The starting design is a 94-residue minibinder directed at a DUF2470 domain-containing protein from Actinomycetes.

Target sequence: MNDDHADDALLICRVLGGQPDAQRAVTHGLDSEAMHFTAWTGATSVEVSVPFDEPVHERPQLRLAVVRLHDRACDAAGLPRRAH

Starting binder sequence: SEFLDELWRLVLRSKKFGGIFESVDGDEWSAEMAVDDEIFRELSGKAEEIIEFFRDAKDILKDFLPVPPAKNAVVERYVDEDGNNVIETRFSNQ

Computed backbone of the complex, before any changes:
């Protein structure tokens, strides 16, 4: 498990989170309905919430929801999905 | 594990859950959650299980979390200024 996907948060914030000019992003949390991020455009930060396709109530659903969220972002950006 | 599955179910169904993962600096980072009274009481005295839970959360979110693995973990439990029950784990390599 040696993947470095810090760019994944940035992609999601840019294409699903309404922050096309963001230069950096990190996740800082989640709940049953969304992942939450902080995104930066220059010196300015903004809180971004990106909902899952459906609410998540169990651990196996969470793993799938995270993968699907990333796949959605790749599709929206016109990029190939990653192998998981 | 059955413990991780059950705790995630409780946490994800709680309307007070908000998990936060933050890096404090290069040597230390933390994760926290706000939980309802029932979960707060159930987890009393269960530091190793709480650490396991936050490590699982980190593993699930590893593609999005720029924090390295950690050797040490310390659990804190408190009620914040707004009355929320908070469980926090600080991870370090110190």
């Amino acid at each position: 498990m040696n993947d470095d996907h810090a760019d994944d948060a940035l992609l999601i914030c840019r294409v699903l989170g309404g922050q096309p000019d963001a230069q950096r992003a990190v996740t800082h949390g989640l709940d049953s309905e969304a992942m939450h991020f902080t995104a930066w455009t220059g010196a300015t930060s903004v809180e971004v919430s990106v909902p899952f396709d459906e609410p998540v109530h169990e651990r196996p659903q969470l793993r799938l929801a995270v993968v699907r969220l990333h796949d959605r972002a790749c599709d929206a950006a016109g990029l190939p999905r990653r192998a998981h | 594990s059955e413990f991780l599955d059950e705790l995630w179910r409780l946490v994800l169904r709680s309307k007070k859950f908000g998990g936060i993962f933050e890096s404090v600096d290069g040597d230390e980072w933390s994760a926290e959650m706000a939980v309802d009274d029932e979960i707060f009481r159930e987890l009393s005295g269960k530091a190793e299980e709480i650490i396991e839970f936050f490590r699982d959360a980190k593993d699930i979110l590893k593609d999005f979390l720029p924090v390295p693995p950690a050797k040490n973990a310390v659990v804190e439990r408190y009620v914040d200024e707004d009355g929320n029950n908070v469980i926090e784990t600080r991870f370090s390599n110190q």

Every structure here is predicted, and every binding outcome is inferred from those structures rather than measured.

The binder meets the target in three places. On its first helix, Trp8 lies against target Arg59 and Leu62, while Leu12 covers the target loop from Val56 to Glu58. On its first strand, Phe21 forms a backbone hydrogen bond with target His28. Its third helix and the following loop lay Ile60, Leu61 and Phe64 across a largely nonpolar surface that includes target Ile12, Leu30, Met35, Leu62 and Val66. Alongside, binder Asp5, Asp56 and Asp59 form salt bridges with a basic pair, target Arg59 and Arg63. This design is the first template, and a candidate replaces the template only if it is predicted to bind better.

The first candidate combines Trp8 to Gln, Leu12 to Trp and Asp63 to Thr. This mutant should bind the target far less avidly than the template. It cannot be placed reliably, so its contacts are unknown. Removing the aromatic ring from target Arg59 and Leu62 could be costly, as could crowding the loop around target His57, but no single mutation can be blamed.

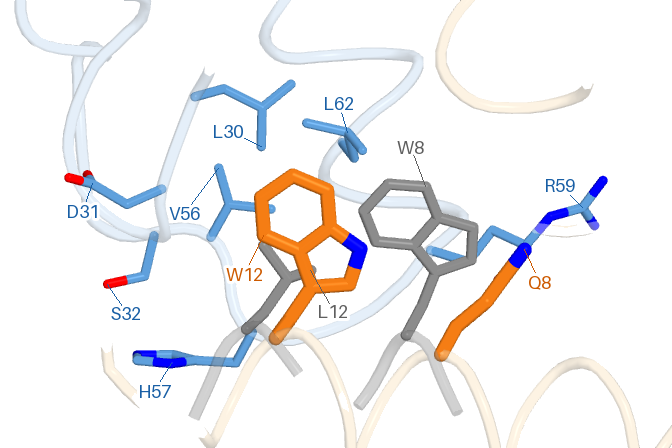
Leu12 to Trp and Trp8 to Gln, overlaid on the template's pose, with old side chains gray, new ones orange, and target residues including His57, Arg59 and Leu62 blue. Each close-up shows one of several predicted models, with close polar atoms joined by dashes; the discussion ignores those that don't recur across predictions.

Probably, Leu65 to Phe leaves the binder holding the target about as tightly as before. The leucine rests on target Thr27, whereas the phenylalanine finds no lasting partner, and binder Leu12 picks up target Asp31. The leucine's contact thus appears dispensable. The template is kept.

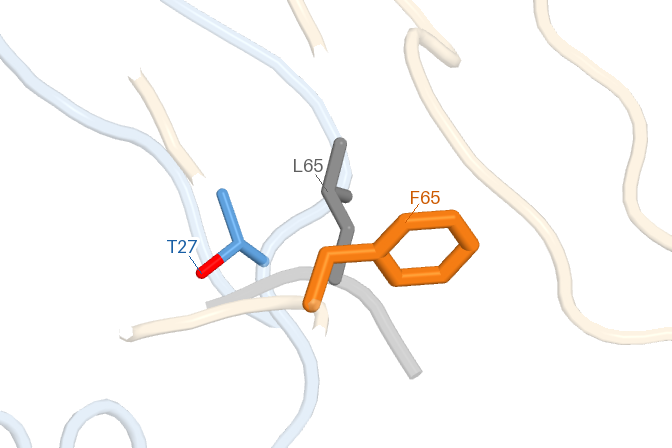
Leu65 to Phe beside target Thr27.

For Ile60 to Tyr, the predicted effect on binding is unfavorable. Tyrosine retains the packing against target Leu62 and Arg63 and adds a hydrogen bond to target Arg59, while binder Asp63 gains one to target His5. These contacts do not explain the decline, although the site may suit a compact aliphatic group better than a large, polar-tipped ring.

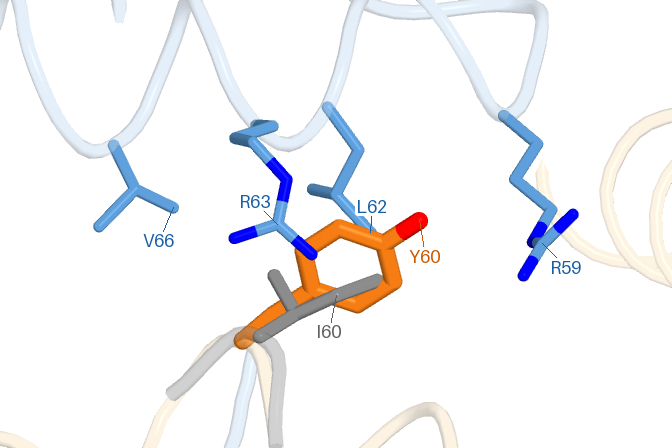
Ile60 to Tyr among target Arg59, Leu62, Arg63 and Val66.

With Leu61 to Lys, engagement with the target likely fades sharply. Leucine sits against target Leu30 and Met35, and the lysine variant has no dependable binding arrangement. Burying a charge between two nonpolar side chains means stripping away its water with no compensating partner, a plausible reason for the loss.

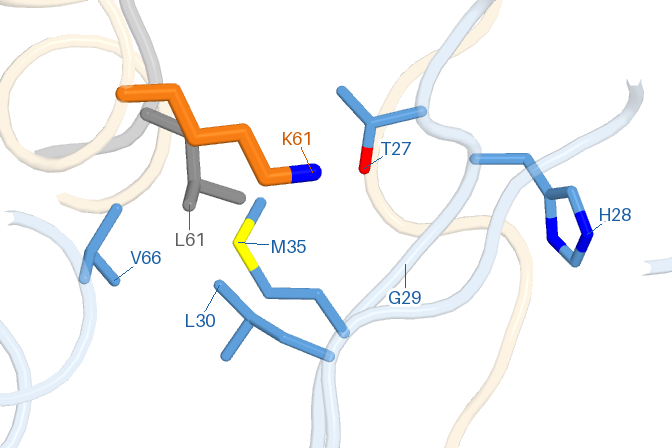
Leu61 to Lys near target Leu30, Met35 and Val66.

Given Asp56 to Asn, predicted binding stays roughly level. The neutral amide gives up salt bridges to target Arg59 and Arg63 and only grazes them. Meanwhile, binder Lys15 pairs with target Glu33, and binder Leu12 reaches target Ser32. Either the original bridges contribute little, as is common near solvent, or the new contacts offset them. The template retains Asp56.

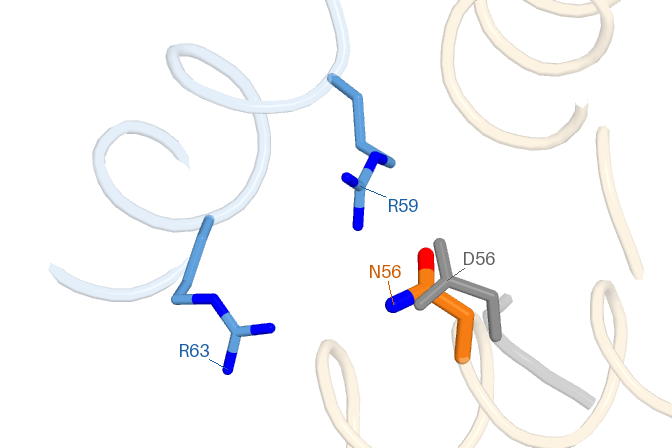
Asp56 to Asn opposite target Arg59 and Arg63.

The mutant carrying Ile20 to Asp, Leu61 to Val and Pro66 to Trp should bind much less avidly than the template. Beforehand, binder Ile20 brushes target His28 and Gly29, binder Leu61 contacts target Leu30 and Met35, and binder Pro66 has no regular partner. Afterward, no trustworthy complex emerges. A shorter valine might leave the nonpolar patch underfilled, but the new charge or the bulky tryptophan could also be responsible.

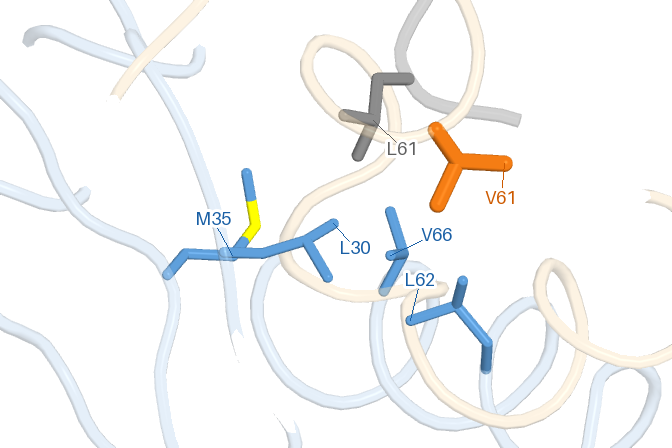
Leu61 to Val, overlaid on the template's pose, with target Leu30, Met35, Leu62 and Val66.

Together, Phe17 to Met, Phe21 to Leu and Asp63 to Asn probably leave the binder attached far less tightly. The original residues meet target Leu30, His28 and His5, respectively, and the variant's placement is too uncertain to show what survives. Losing two aromatic rings around the first strand may unsettle that edge of the binder, though the three effects cannot be separated.

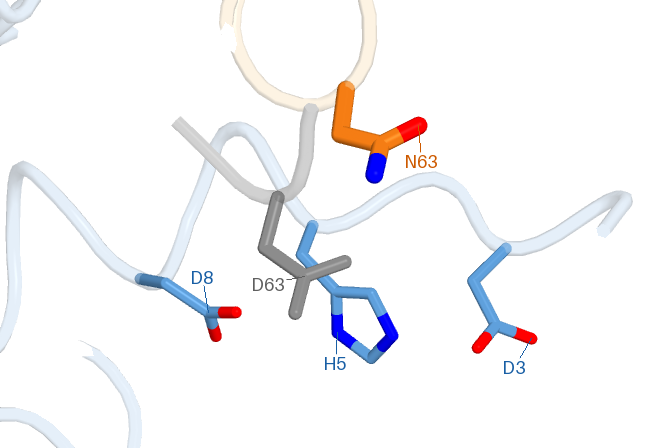
Asp63 to Asn, overlaid on the template's pose, near target Asp3, His5 and Asp8.

For Phe21 to Arg, the expected effect on binding is favorable. The arginine itself only skims target His28 and Gly29, and the backbone bond at this position disappears. Instead, binder Ile20 pairs with the backbone of target Leu30, and binder Glu22 with that of target His28. Binder Arg13 also gains contact with target His57. The benefit seems to come from a rearranged strand pairing more than from any bond made by the new side chain. This candidate becomes the template.

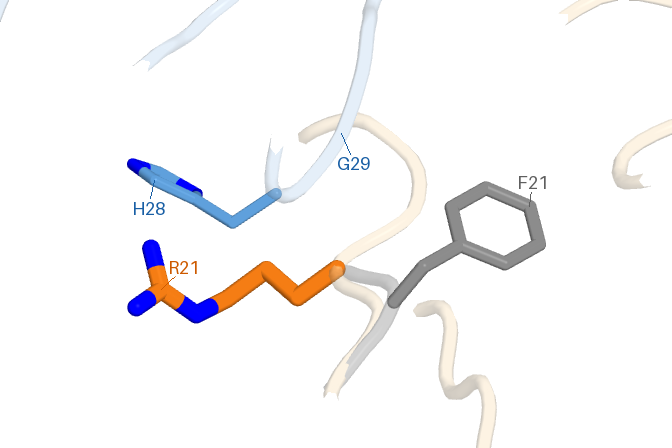
Phe21 to Arg beside target His28 and Gly29, with the previous binder overlaid on the new pose.

The Asp59 to Ser variant's engagement with the target likely weakens. Short, neutral serine cannot maintain the salt bridge to target Arg63. Other contacts go too, including binder Asp5 with target Arg59 and binder Leu61 with target Met35. In this template, the aspartate may help position the third helix.

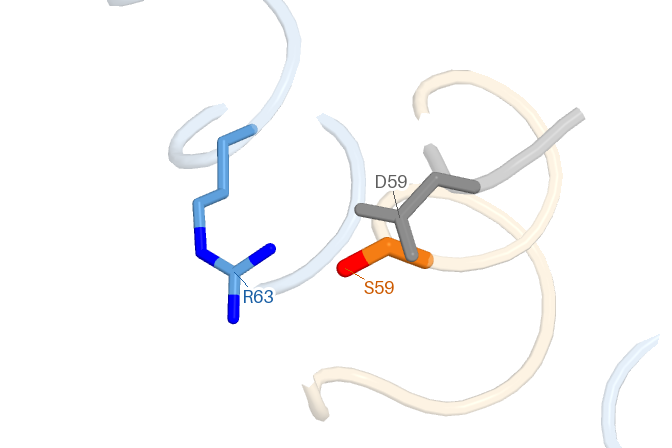
Asp59 to Ser opposite target Arg63.

Given Arg21 to Phe, Ser23 to Val and Glu88 to Leu, computed binding drops. The restored phenylalanine leans on target His28, while binder positions 23 and 88 make no persistent contact before or after. Binder Ile20 switches its backbone partner from target Leu30 to His28, and binder Glu22 loses its backbone bond. This supports the value of the pairing seen with Arg21, although the other two mutations may contribute.

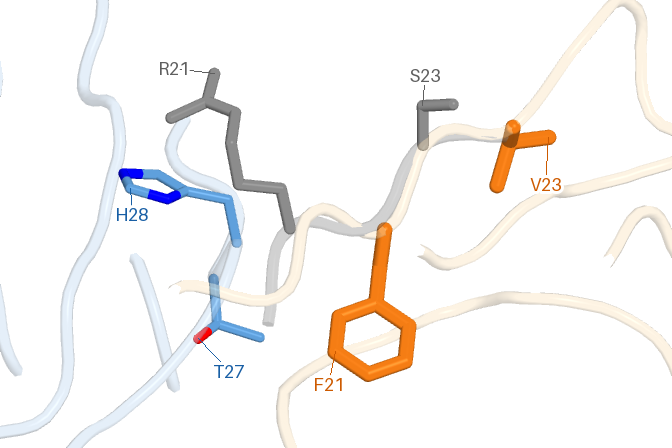
Arg21 to Phe and Ser23 to Val near target Thr27 and His28, with the template overlaid on the new pose.

The Gly19 to Glu mutant should bind far less avidly than the template. Neither residue makes more than glancing contact near target Leu30. However, binder Ile20 loses its backbone bond to that leucine, and binder Arg13 parts from target His57 and Glu58. Glycine permits backbone angles that other residues resist, and the loop may need this freedom to align the strand that follows.

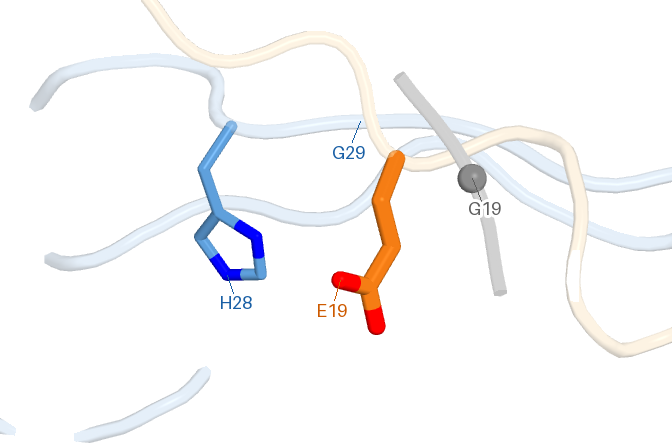
Gly19 to Glu near target His28 and Gly29, with the template overlaid on the new pose.

Ile60 to Arg probably leaves the binder with a much looser hold. The arginine still reaches target Leu62, but it brings a positive charge close to target Arg59, and the bridge from binder Asp59 to target Arg63 is lost. Repulsion is a reasonable explanation. Taken with the tyrosine result, this suggests a site suited to a modest, nonpolar side chain.

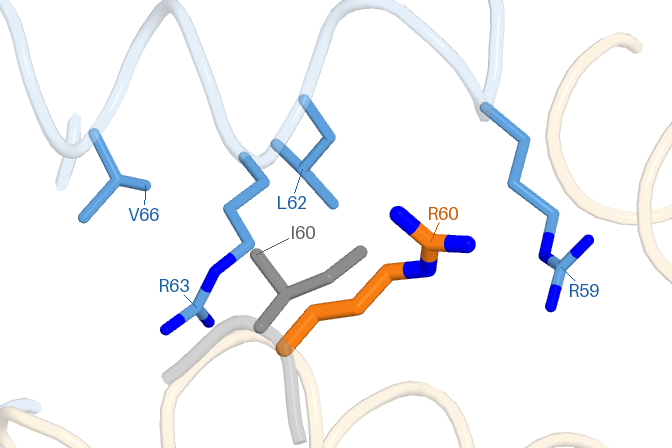
Ile60 to Arg among target Arg59, Leu62, Arg63 and Val66.

For Trp8 to Phe, the modelled effect on binding is strongly unfavorable. Both rings lie against target Arg59 and Leu62, and the only contact lost is between binder Leu12 and target Glu58. That hardly accounts for so large a decline. The broader indole may cover the arginine and leucine more completely, a reminder that keeping the same neighbors need not preserve the same fit.

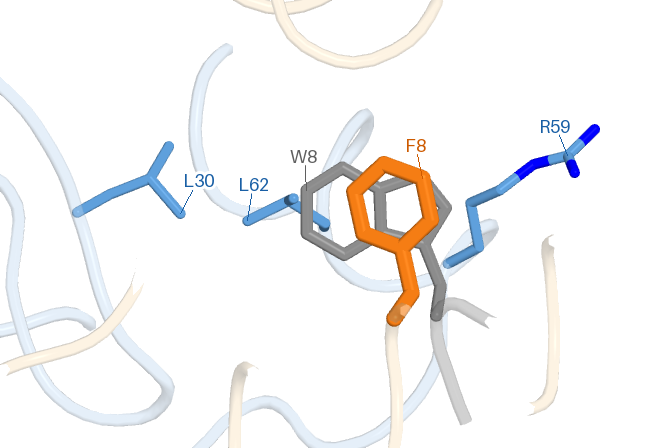
Trp8 to Phe against target Leu30, Arg59 and Leu62.

The Arg13 to Tyr variant's engagement likely remains about steady. Tyrosine keeps the contact with target His57 but gives up the salt bridge to target Glu58. Binder Arg9, one helical turn away, takes over that bridge, which may explain the tolerance. The template keeps Arg13.

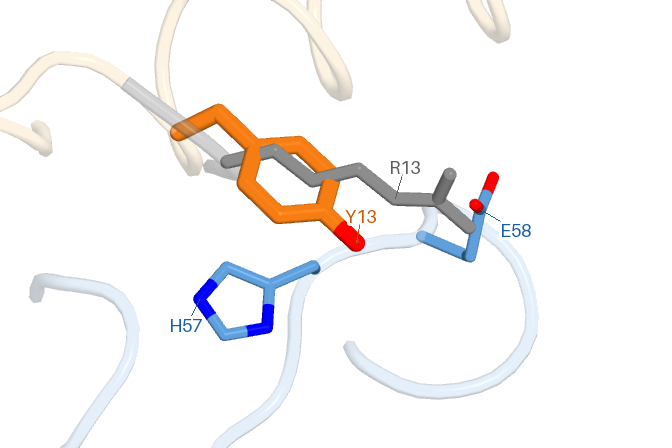
Arg13 to Tyr beside target His57 and Glu58.

Given Asp63 to Leu, binding is predicted to fall. Leucine removes a negative charge near target Asp8 and reaches target Val66, but of the aspartate's contacts with target His5, only the backbone hydrogen bond remains. Next door, binder Phe64 loses target Thr27 and Met35. Relieving the repulsion apparently does not repay the disturbance to this loop.

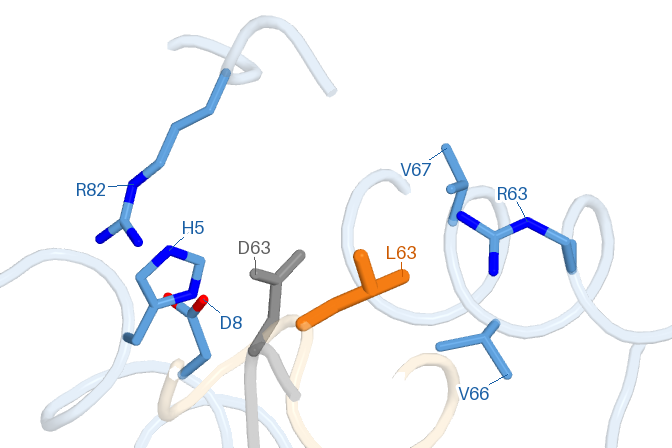
Asp63 to Leu with target His5, Asp8, Arg63 and Val66.

The Glu22 to Phe mutant should bind more avidly than the template. It preserves the backbone bond to target His28 and adds packing against that histidine and target Leu30. Elsewhere, binder Phe64 gains a backbone hydrogen bond to target Thr27, while binder Asp5 and Arg13 lose their salt bridges. An uncharged residue that favors strands may fit here better than glutamate. The candidate becomes the template, now carrying Arg21 and Phe22.

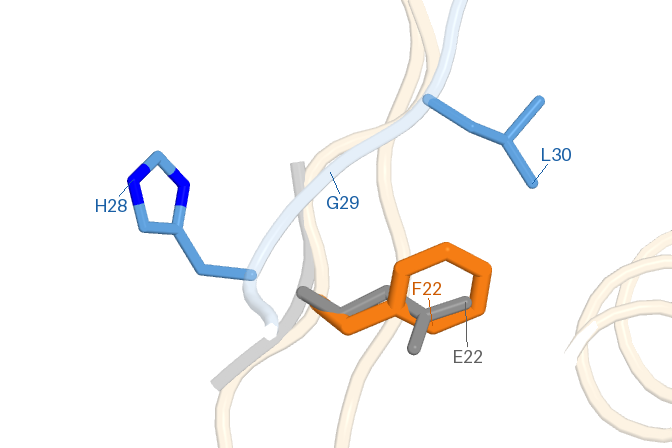
Glu22 to Phe along target His28, Gly29 and Leu30.

Probably, Phe22 to Thr leaves binding about as tight. Threonine keeps the backbone pairing with target His28 and replaces ring packing with hydrogen bonds to the backbone of target Thr27 and Gly29. Contacts along the binder's first helix also shift. An aromatic ring therefore seems unnecessary, since two quite different neutral, strand-favoring residues serve similarly. Phe22 stays in the template.

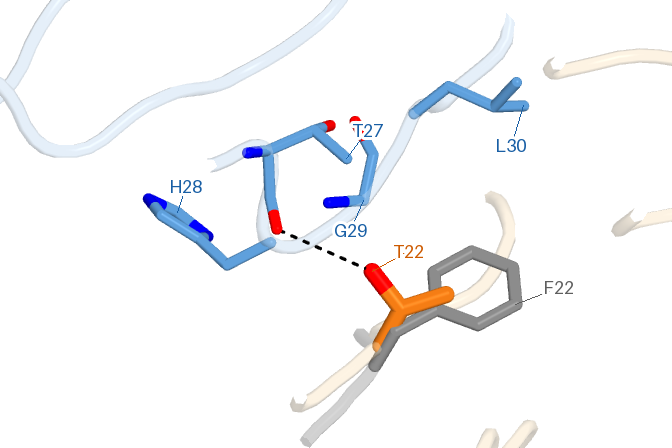
Phe22 to Thr along target Thr27, His28, Gly29 and Leu30.

For Gly18 to Lys, Asp63 to Glu and Pro66 to Ala together, the predicted effect on binding is favorable. Where the aspartate rested on target His5, the longer glutamate forms a salt bridge with target Arg63 and a hydrogen bond with target His84. Binder positions 18 and 66 previously lacked stable partners. Now the alanine contacts target His5, and the lysine just reaches target Asp31. Binder Leu61 also gains target Val66, and binder Lys62 forms a backbone hydrogen bond to target His5. The glutamate offers an attractive explanation, but the credit belongs to the set, and all three mutations enter the template.

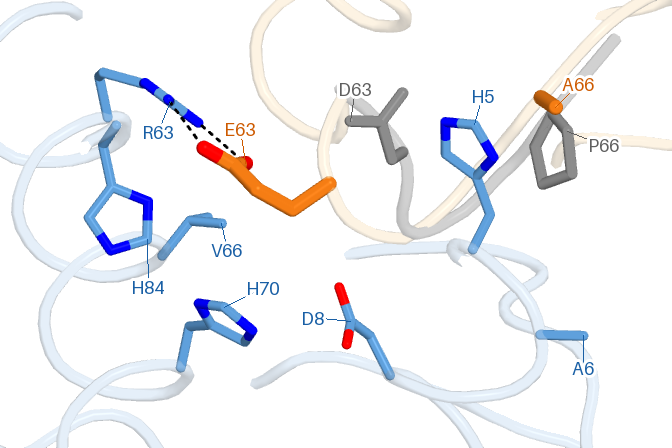
Asp63 to Glu and Pro66 to Ala with target His5, Asp8, Arg63 and His84.

With Arg13 to Ser, Lys62 to Glu and Glu63 to Asp, engagement likely fades. Serine loses the arginine's packing and hydrogen bond with target His57. Binder Glu62 keeps the backbone bond to target His5 but no longer lies against target Arg63, and the shorter binder Asp63 loses the links to target Arg63 and His84. These losses plausibly outweigh any relief from removing a lysine beside an arginine, though their individual costs are unknown.

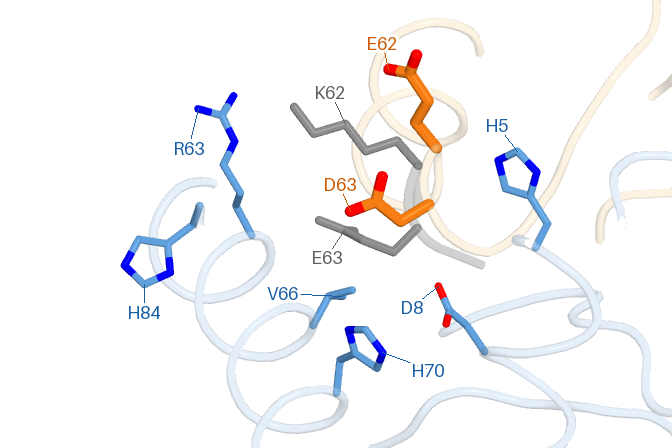
Glu63 to Asp and Lys62 to Glu with target His5, Asp8, Arg63 and His84.

The best design is therefore the template carrying Gly18 to Lys, Phe21 to Arg, Glu22 to Phe, Asp63 to Glu and Pro66 to Ala. Its interface is modelled with confidence, and it is predicted to bind far better than the starting design.

Final binder sequence: SEFLDELWRLVLRSKKFKGIRFSVDGDEWSAEMAVDDEIFRELSGKAEEIIEFFRDAKDILKEFLAVPPAKNAVVERYVDEDGNNVIETRFSNQ

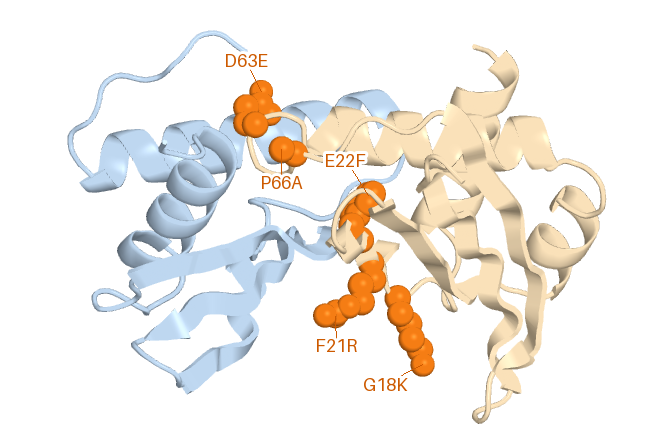
The final complex, with the target pale blue, the binder pale orange and side chains that differ from the start as orange spheres.

For this target, the predictions favor a closely fitted nonpolar core. On the binder, that means tryptophan at position 8 against target Arg59 and Leu62, a compact isoleucine at 60, and leucine at 61 over target Leu30, Met35 and Val66. Binder Leu12 and Phe64 also make broad contact, although neither is tested alone. Beside this core, the predictions favor backbone pairing of binder positions 20 and 22 with target Leu30 and His28, supported by glycine at 19, arginine rather than phenylalanine at 21, and a neutral residue such as phenylalanine or threonine at 22. In the binder's loops, they favor a glutamate at 63 that reaches target Arg63 and His84, in company with lysine at 18 and alanine at 66.

Binder positions 13, 56 and 65 each tolerate the single substitution tried there. The changes the predictions disfavor are a positive charge at 60 or 61, a bulky tyrosine at 60, a smaller ring at 8, glutamate in place of the glycine at 19, and exchanging the acid at 59 for serine or the acid at 63 for leucine.